The starting design is a 90-residue helical minibinder that lays its first and third helices against a GST C-terminal domain-containing protein from Cyanophyceae.

Target sequence: MRNTHGCEPSNWQIIDSYLYAPAILTIVIQRFIVPSQGGKTDEDKVKNAVAPAKTAVEAIEALAVASPYLLGSQVTLADFFLIPIFIYLLQAPEFEEIVAQTPKLRAWWDKANQLASVKKVCA

Starting design: PSELVRRMVEKIDAKIEDGEAALALDPDSRSLRRALRRLRRLKRRAERYLDIPDDEFTEEVQDRLLEIVIEMMDAALAIYVAKLRIKRRQ

Folding the sequences together gives this model.
Amino acid sequence: MRNTHGCEPSNWQIIDSYLYAPAILTIVIQRFIVPSQGGKTDEDKVKNAVAPAKTAVEAIEALAVASPYLLGSQVTLADFFLIPIFIYLLQAPEFEEIVAQTPKLRAWWDKANQLASVKKVCA
Amino acid sequence: PSELVRRMVEKIDAKIEDGEAALALDPDSRSLRRALRRLRRLKRRAERYLDIPDDEFTEEVQDRLLEIVIEMMDAALAIYVAKLRIKRRQ
Repeated sequence: MRNTHGCEPSNWQIIDSYLYAPAILTIVIQRFIVPSQGGKTDEDKVKNAVAPAKTAVEAIEALAVASPYLLGSQVTLADFFLIPIFIYLLQAPEFEEIVAQTPKLRAWWDKANQLASVKKVCA
Repeated sequence: PSELVRRMVEKIDAKIEDGEAALALDPDSRSLRRALRRLRRLKRRAERYLDIPDDEFTEEVQDRLLEIVIEMMDAALAIYVAKLRIKRRQ
């Protein structure tokens, strides 16, 4: 199938292109890395990053199956890229607002956080 | 499954290229050298799985690959922090 119109980001491209920057490079950096280096969190940057992060996770939610992996019965790059982001982002107070409308992602994370590698990091 | 591993190695390579570009701007950075060594180690670990047969792509292998991705993100953040320091000097 060749279709040059409607070139939309794939599921892992949504994570890598749209979620990573507001979630990690702004919220996580400002909440945890900047203070660890003696700096002060830029509350305006964090506040302004919530809307784009929320939009990105809601786009991922629309694609999610959570049975038990993000997109179905088999693990994909989407799981591999989203899990590390969740490990960091859930520590920030903004996480709850960002995922407020994403019940499939919540179900997915409930199972994903039982993986040995995730438990090792989060323990 | 071998396609998933290939894309993972490509992602690690992209982070290495990003770190090497940053190191060219700050050749004495110990943190960049450390992050790059870690990424190269992670790449070698991932490459062990490049031709893995589908029936050997077990949950244990998937978990080991996930650990590599988690560590890659940690190294990528270290590179980003180093890039912020370079920007502030300029």

Every complex here is modelled, and every binding outcome is a prediction drawn from those models, with nothing measured.

On the binder's first helix, Leu4 and Met8 meet target Phe80, while Lys11 forms a salt bridge with target Asp16. The third helix lines up Leu65, Leu66, Val69, Ile70 and Met73 along a hydrophobic surface that includes target Phe80, Pro84 and Tyr88. On either side of that row, binder Asp63 hydrogen-bonds to target Ser117 and binder Asp74 to target Tyr88. Each mutant is made from, and compared with, the working design, meaning the best binder so far.

With glutamine in place of Arg7 and valine in place of the binder's Leu77, would the complex be more or less stable?

Prediction: About equally stable, so the working design stays. Glutamine rests on the target's own Leu77, as arginine does. On the third helix, valine trades target Ile24 and Tyr88 for Ile29 and Ile33, and binder Met72 picks up target Phe81. One set of hydrophobic contacts may simply replace another.

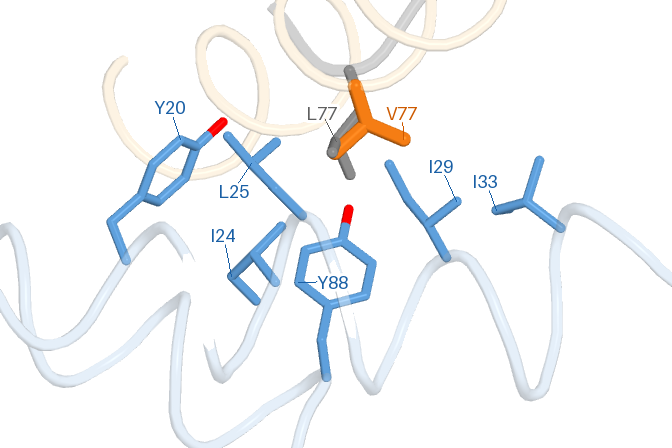
Valine (orange) in place of binder Leu77 (gray), with target residues in blue, including Ile24, Ile29, Ile33 and Tyr88. Here and below, any dashes link polar atoms that lie close in one sampled model; some don't hold up in repeat predictions, and the text doesn't count them.

True or false: isoleucine in place of Asp63, together with arginine in place of Glu67, strengthens binding.

Prediction: False; binding gets much weaker. Isoleucine touches target Leu115 but cannot make aspartate's hydrogen bonds to target Ser117. Arginine gives up the salt bridge to target Lys120 and only grazes target Val118 and Lys119. Either third-helix substitution could be responsible.

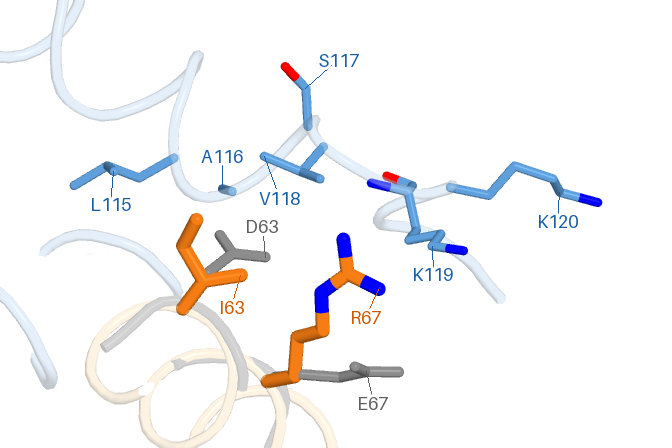
Isoleucine and arginine in place of Asp63 and Glu67, with target Leu115, Ser117 and Lys120.

Does the mutant with valine in place of Ser31 bind more tightly or more loosely than the working design?

Prediction: Neither; it binds about as well. This position is on the second helix, where neither side chain keeps up any contact with the target.

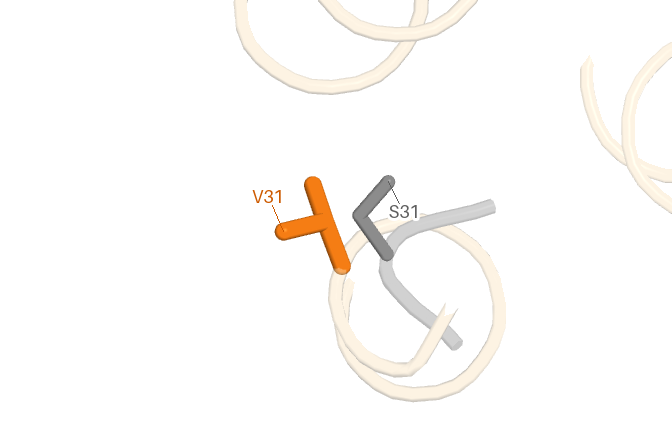
Valine in place of Ser31, with no target residue near enough to show.

Does tyrosine in place of Leu65 make this a weaker binder?

Prediction: Yes, a weaker binder. Tyrosine still lies against target Phe80, but binder Met8 loses that ring, and Phe57, in a binder loop, loses target Val75. The larger side chain probably crowds its neighbours.

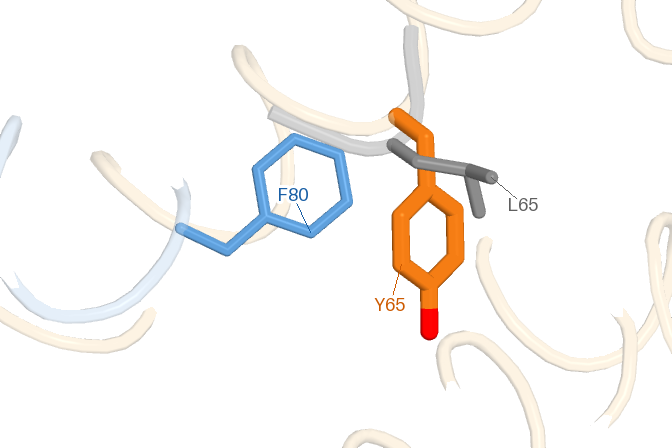
Tyrosine in place of Leu65, with target Phe80.

If glutamate went in place of Asp74, would the complex be more or less stable?

Prediction: About equally stable. Aspartate's hydrogen bond to target Tyr88 gives way to a glancing touch from the longer glutamate, which suggests that this bond contributes little.

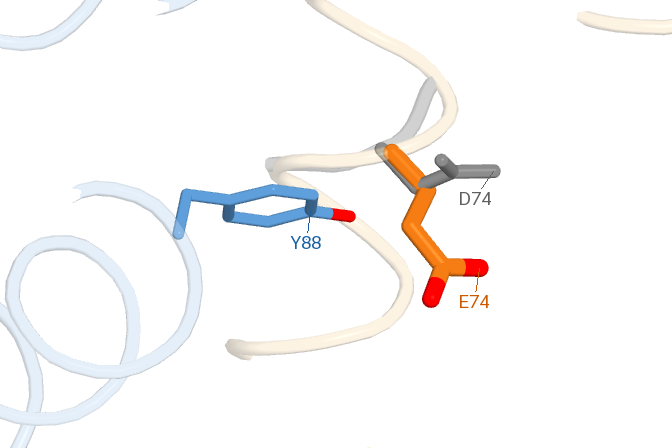
Glutamate in place of Asp74, with target Tyr88.

True or false: alanine in place of Met73, along with arginine in place of Tyr80, strengthens binding.

Prediction: False; binding is essentially unchanged. Methionine spans target Tyr20, Ile24, Pro84, Ile85 and Tyr88, of which alanine keeps only Pro84. Farther along the third helix, arginine preserves tyrosine's contacts with target Leu25 and Ile29. New contacts from binder Ile70 to target Val118 and from binder Leu77 to target Ile33 may offset the lost packing.

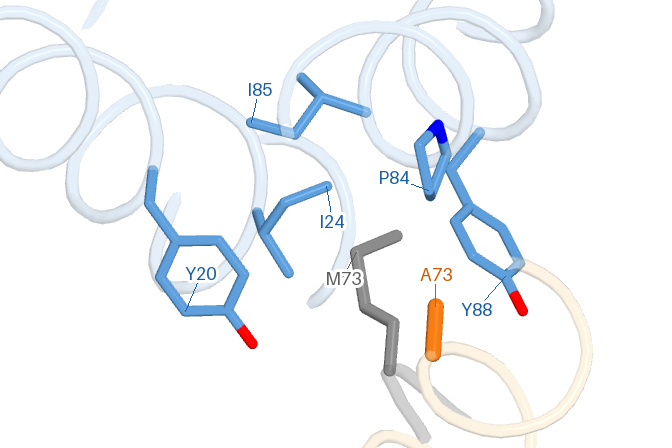
Alanine in place of Met73, with target Tyr20, Ile24, Pro84, Ile85 and Tyr88.

With methionine in place of Leu4, does the binder hold the target more tightly or more loosely?

Prediction: More tightly, and this mutant becomes the working design. Methionine keeps leucine's contacts with target Thr76, Leu77 and Phe80 and adds target Val75, while binder Met8 gains target Leu77. A longer, flexible side chain may fit better where this target loop runs into a helix.

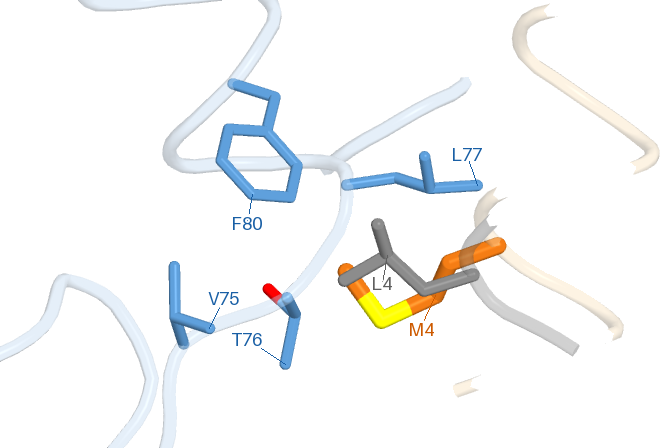
Methionine in place of Leu4, with target Val75, Thr76, Leu77 and Phe80.

Is the binder weaker with glutamate in place of Asp18?

Prediction: Not weaker, just equivalent. The substitution preserves the charge at a first-helix position that has no lasting contact with the target in either form.

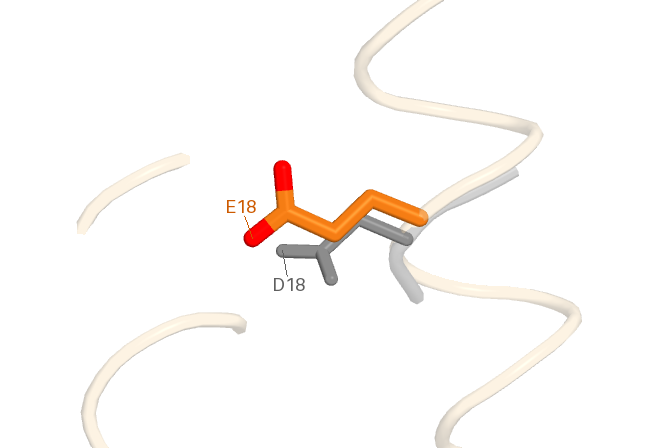
Glutamate in place of Asp18, with no target residue close enough to draw.

Would isoleucine in place of Asp63, this time alone, leave the complex more or less stable?

Prediction: Far less stable. Isoleucine finds target Val118, but the hydrogen bonds to the backbone and side chain of target Ser117 disappear. Binder Leu66 also loses that serine, Met4 loses target Val75, and Glu67 loses its salt bridge. Aspartate seems to anchor this end of the third helix in a way that a hydrophobic side chain cannot.

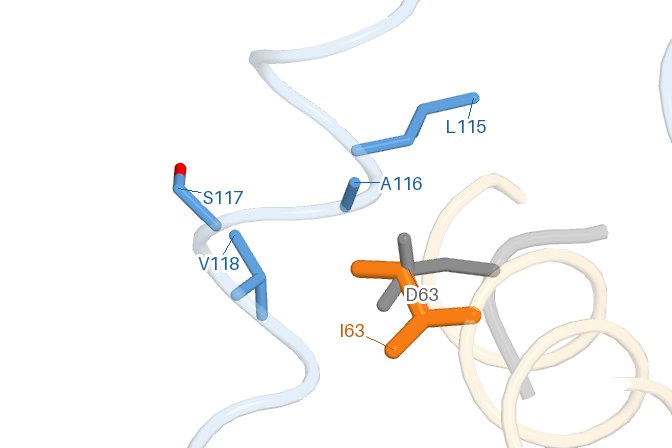
Isoleucine in place of Asp63, with target Leu115, Ala116, Ser117 and Val118.

True or false: leucine in place of Arg85 strengthens binding.

Prediction: False; binding is essentially unchanged. Near the end of the third helix, both side chains merely brush target Gln37, so there is probably little to gain or lose.

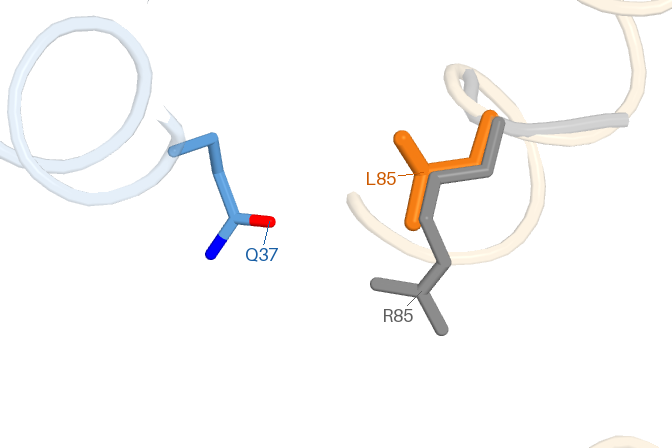
Leucine in place of Arg85, with target Gln37.

Does alanine in place of Arg7 make binding tighter or looser?

Prediction: Neither; the mutant binds about as well. Alanine touches target Leu77, as arginine and glutamine both do. That contact apparently needs only the part of the side chain nearest the backbone.

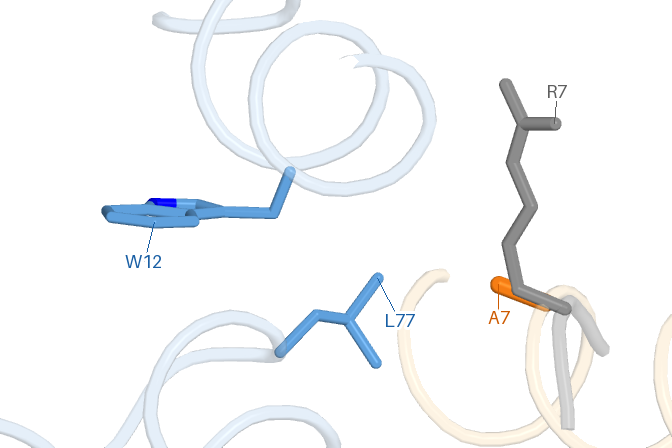
Alanine in place of Arg7, with target Trp12 and Leu77.

Does phenylalanine in place of Ile70 weaken the binder?

Prediction: Yes, it is weaker. The ring keeps isoleucine's contacts with target Pro84, Ile87 and Val121, but the surrounding packing shifts. Despite some gains, including binder Met73 on target Phe81, that methionine loses target Tyr20 and Ile24, and Met4 loses target Val75. The extra bulk may change how the helix sits.

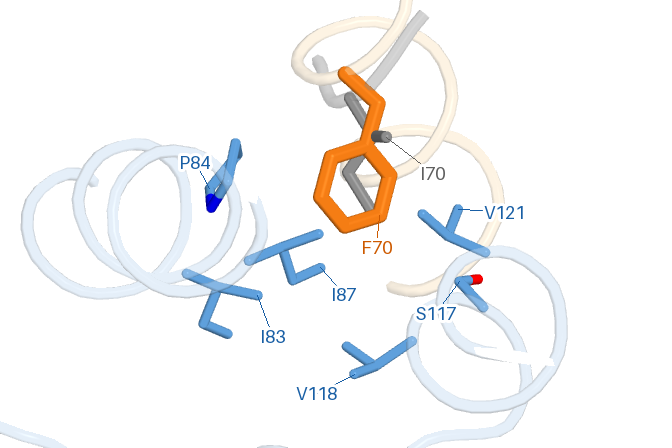
Phenylalanine in place of Ile70, with target Pro84, Ile87 and Val121.

With tyrosine in place of Val69 and leucine in place of Arg85, would the complex be more or less stable?

Prediction: Less stable. Tyrosine adds target Pro84 to valine's contacts with target Phe80 and Phe81, but binder Met4, Met8 and Met73 lose target Val75, Leu77 and Ile24, respectively. Leucine still only skims target Gln37 and makes little difference alone, so crowding by tyrosine is the likelier cause.

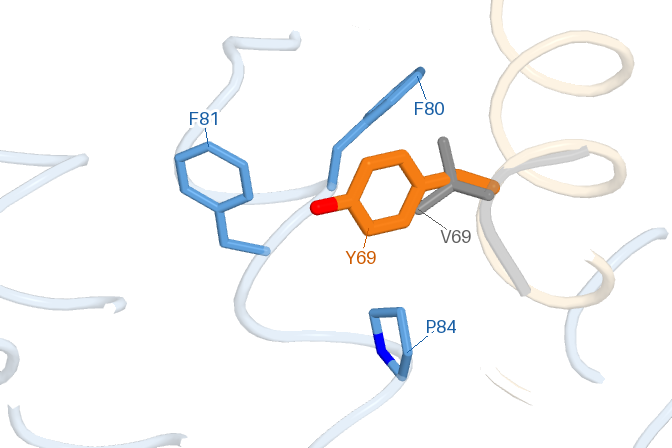
Tyrosine in place of Val69, with target Phe80, Phe81 and Pro84.

True or false: isoleucine in place of Met8, paired with serine in place of Glu67, strengthens binding.

Prediction: True, binding improves, and both substitutions join Met4 in the working design. Isoleucine keeps target Phe80 but lets go of target Leu77. Serine exchanges the salt bridge with target Lys120 for a faint touch on target Ser117. These contacts do not explain the gain, and neither substitution can be credited alone, but the salt bridge appears dispensable.

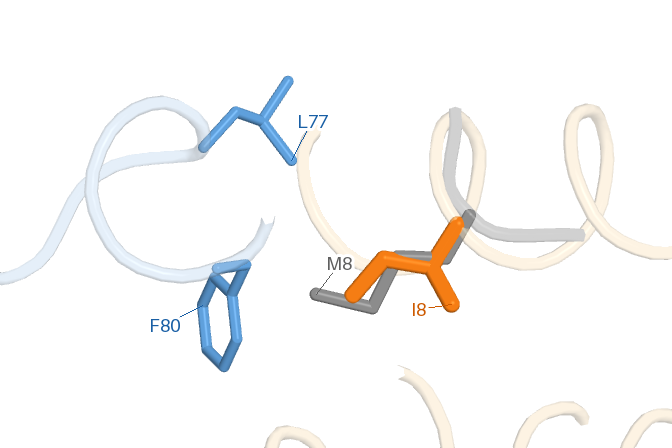
Isoleucine in place of Met8, with target Leu77 and Phe80.

Does the mutant with histidine in place of Lys15 bind more tightly or more loosely?

Prediction: Neither; it binds about as well. In this comparison, neither side chain consistently reaches the target from its place on the first helix.

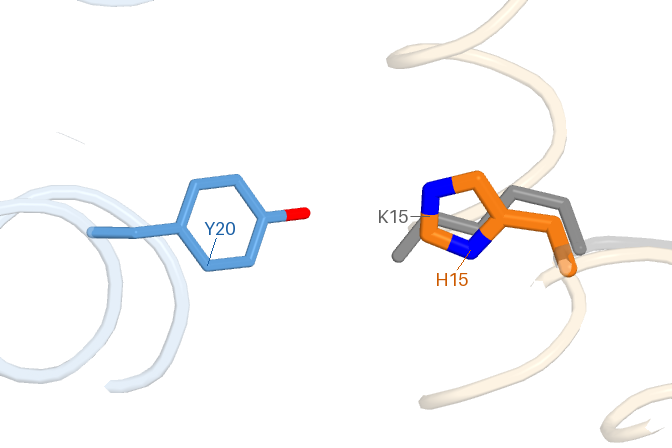
Histidine in place of Lys15, with target Tyr20.

Do leucine in place of Met4 and serine in place of Ile70 make a weaker binder?

Prediction: Yes, a much weaker one. Leucine undoes an earlier improvement and drops target Val75. Small, polar serine keeps target Pro84 but loses target Ile87 and Ser117, and binder Asp63 loses a hydrogen bond to Ser117 too. Thinner packing at position 70 may loosen that anchor, though the two substitutions' shares cannot be separated.

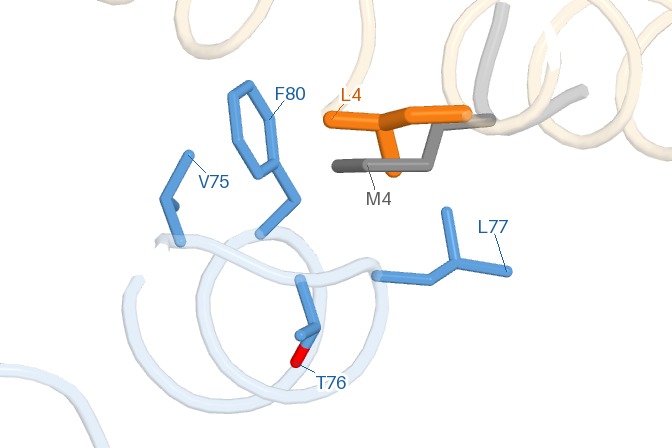
Leucine in place of Met4, with target Val75, Thr76, Leu77 and Phe80.

If glutamate went in place of Val81, would the complex be more or less stable?

Prediction: More stable, so the working design takes on Glu81. From late in the third helix, valine hardly reaches target Ile33 and Gln37, whereas glutamate settles against both. Its length and polar tip plausibly suit this partly hydrophobic, partly polar edge. Elsewhere, binder Ile70 swaps target Pro84 for Val118, Met4 loses target Val75, and Asp63 loses target Ala116.

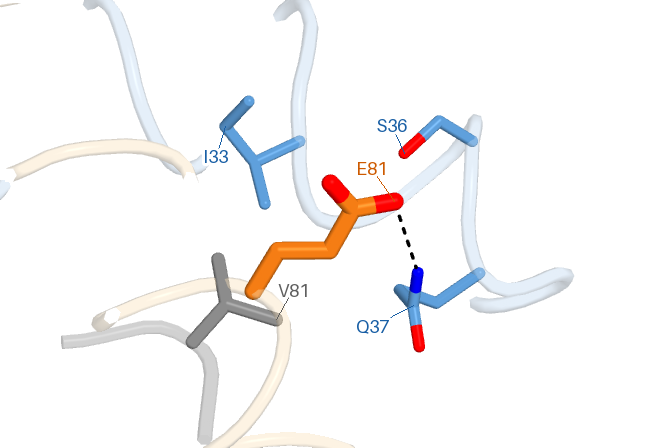
Glutamate in place of Val81, with target Ile33, Ser36 and Gln37.

True or false: lysine in place of Met73 strengthens binding.

Prediction: False; binding gets weaker. Lysine forms a salt bridge with target Asp16 but retains only Pro84 from methionine's patch on the target. Since the earlier mutant containing alanine here sheds the same contacts without a clear penalty, the cost may lie in bringing a charge into hydrophobic surroundings.

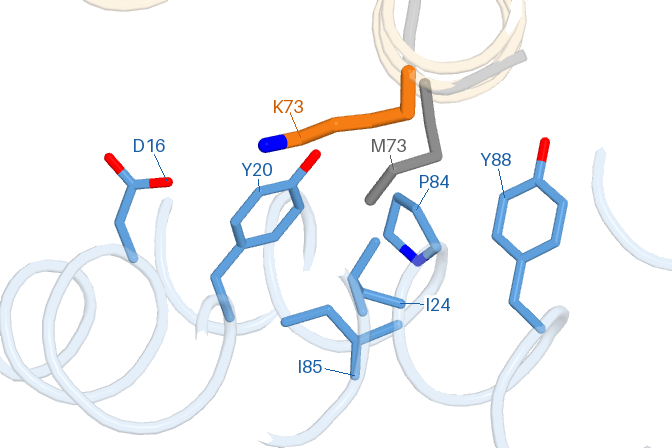
Lysine in place of Met73, with target Asp16, Tyr20, Ile24, Pro84, Ile85 and Tyr88.

With leucine in place of both Gln62 and Ile70, is binding tighter or looser?

Prediction: Looser. Leu62 meets target Val75 just as glutamine does, and Leu70 keeps target Ile87, Ser117, Val118 and Val121 while adding Pro84. Binder Asp63 trades packing against target Ser117 for a backbone hydrogen bond. The contacts offer no clear reason for the decline, and either substitution could cause it.

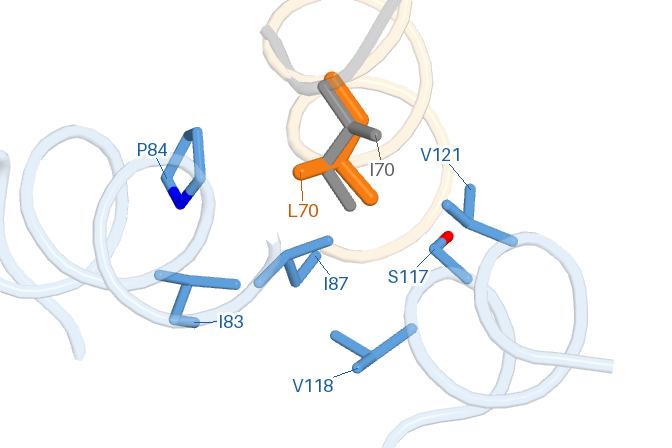
Leucine in place of Ile70, with target Pro84, Ile87, Ser117, Val118 and Val121.

The best design overall carries methionine in place of Leu4, isoleucine in place of Met8, serine in place of Glu67 and glutamate in place of Val81. It is predicted to bind far better than the starting design, and its interface is modelled with confidence.

Final design: PSEMVRRIVEKIDAKIEDGEAALALDPDSRSLRRALRRLRRLKRRAERYLDIPDDEFTEEVQDRLLSIVIEMMDAALAIYEAKLRIKRRQ

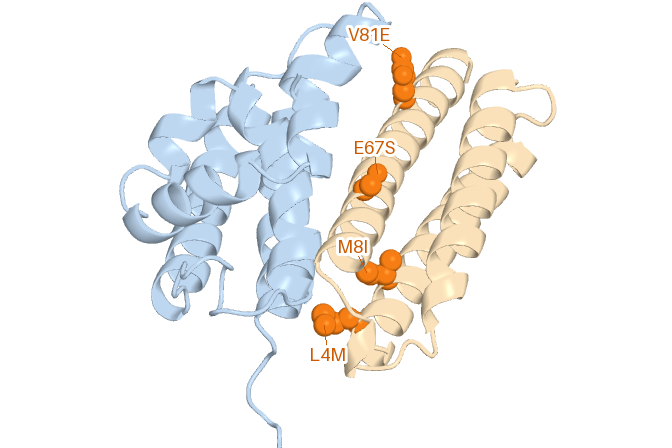
The final complex, with the target in pale blue, the binder in pale orange and the side chains that differ from the start as orange spheres.

What the predictions favor for this target is a closely fitted hydrophobic face with a polar anchor. The clearest preference is for aspartate at binder position 63, hydrogen-bonded to target Ser117. Other polar contacts seem to matter less, since the bond to target Tyr88 can go, and so can the salt bridge to target Lys120 when Ile8 and Ser67 arrive together. Binder Lys11 still pairs with target Asp16, and Leu66 still lies on target Phe80 and Ile83, though neither position is tested.

Around target Leu77 and Phe80, the predictions favor methionine at binder position 4 and aliphatic side chains at 8, 65 and 69. They favor isoleucine at 70, facing target Ile87 and Val121, and glutamate at 81, reaching target Ile33 and Gln37. Position 73 appears to suit an uncharged residue such as methionine, while the substitutions tried at 7, 15, 18, 31 and 85 change little. The choices to avoid, on these predictions, are aromatic bulk at 65, 70 and probably 69, lysine at 73, possibly a small polar residue at 70, and above all a hydrophobic replacement such as isoleucine for Asp63.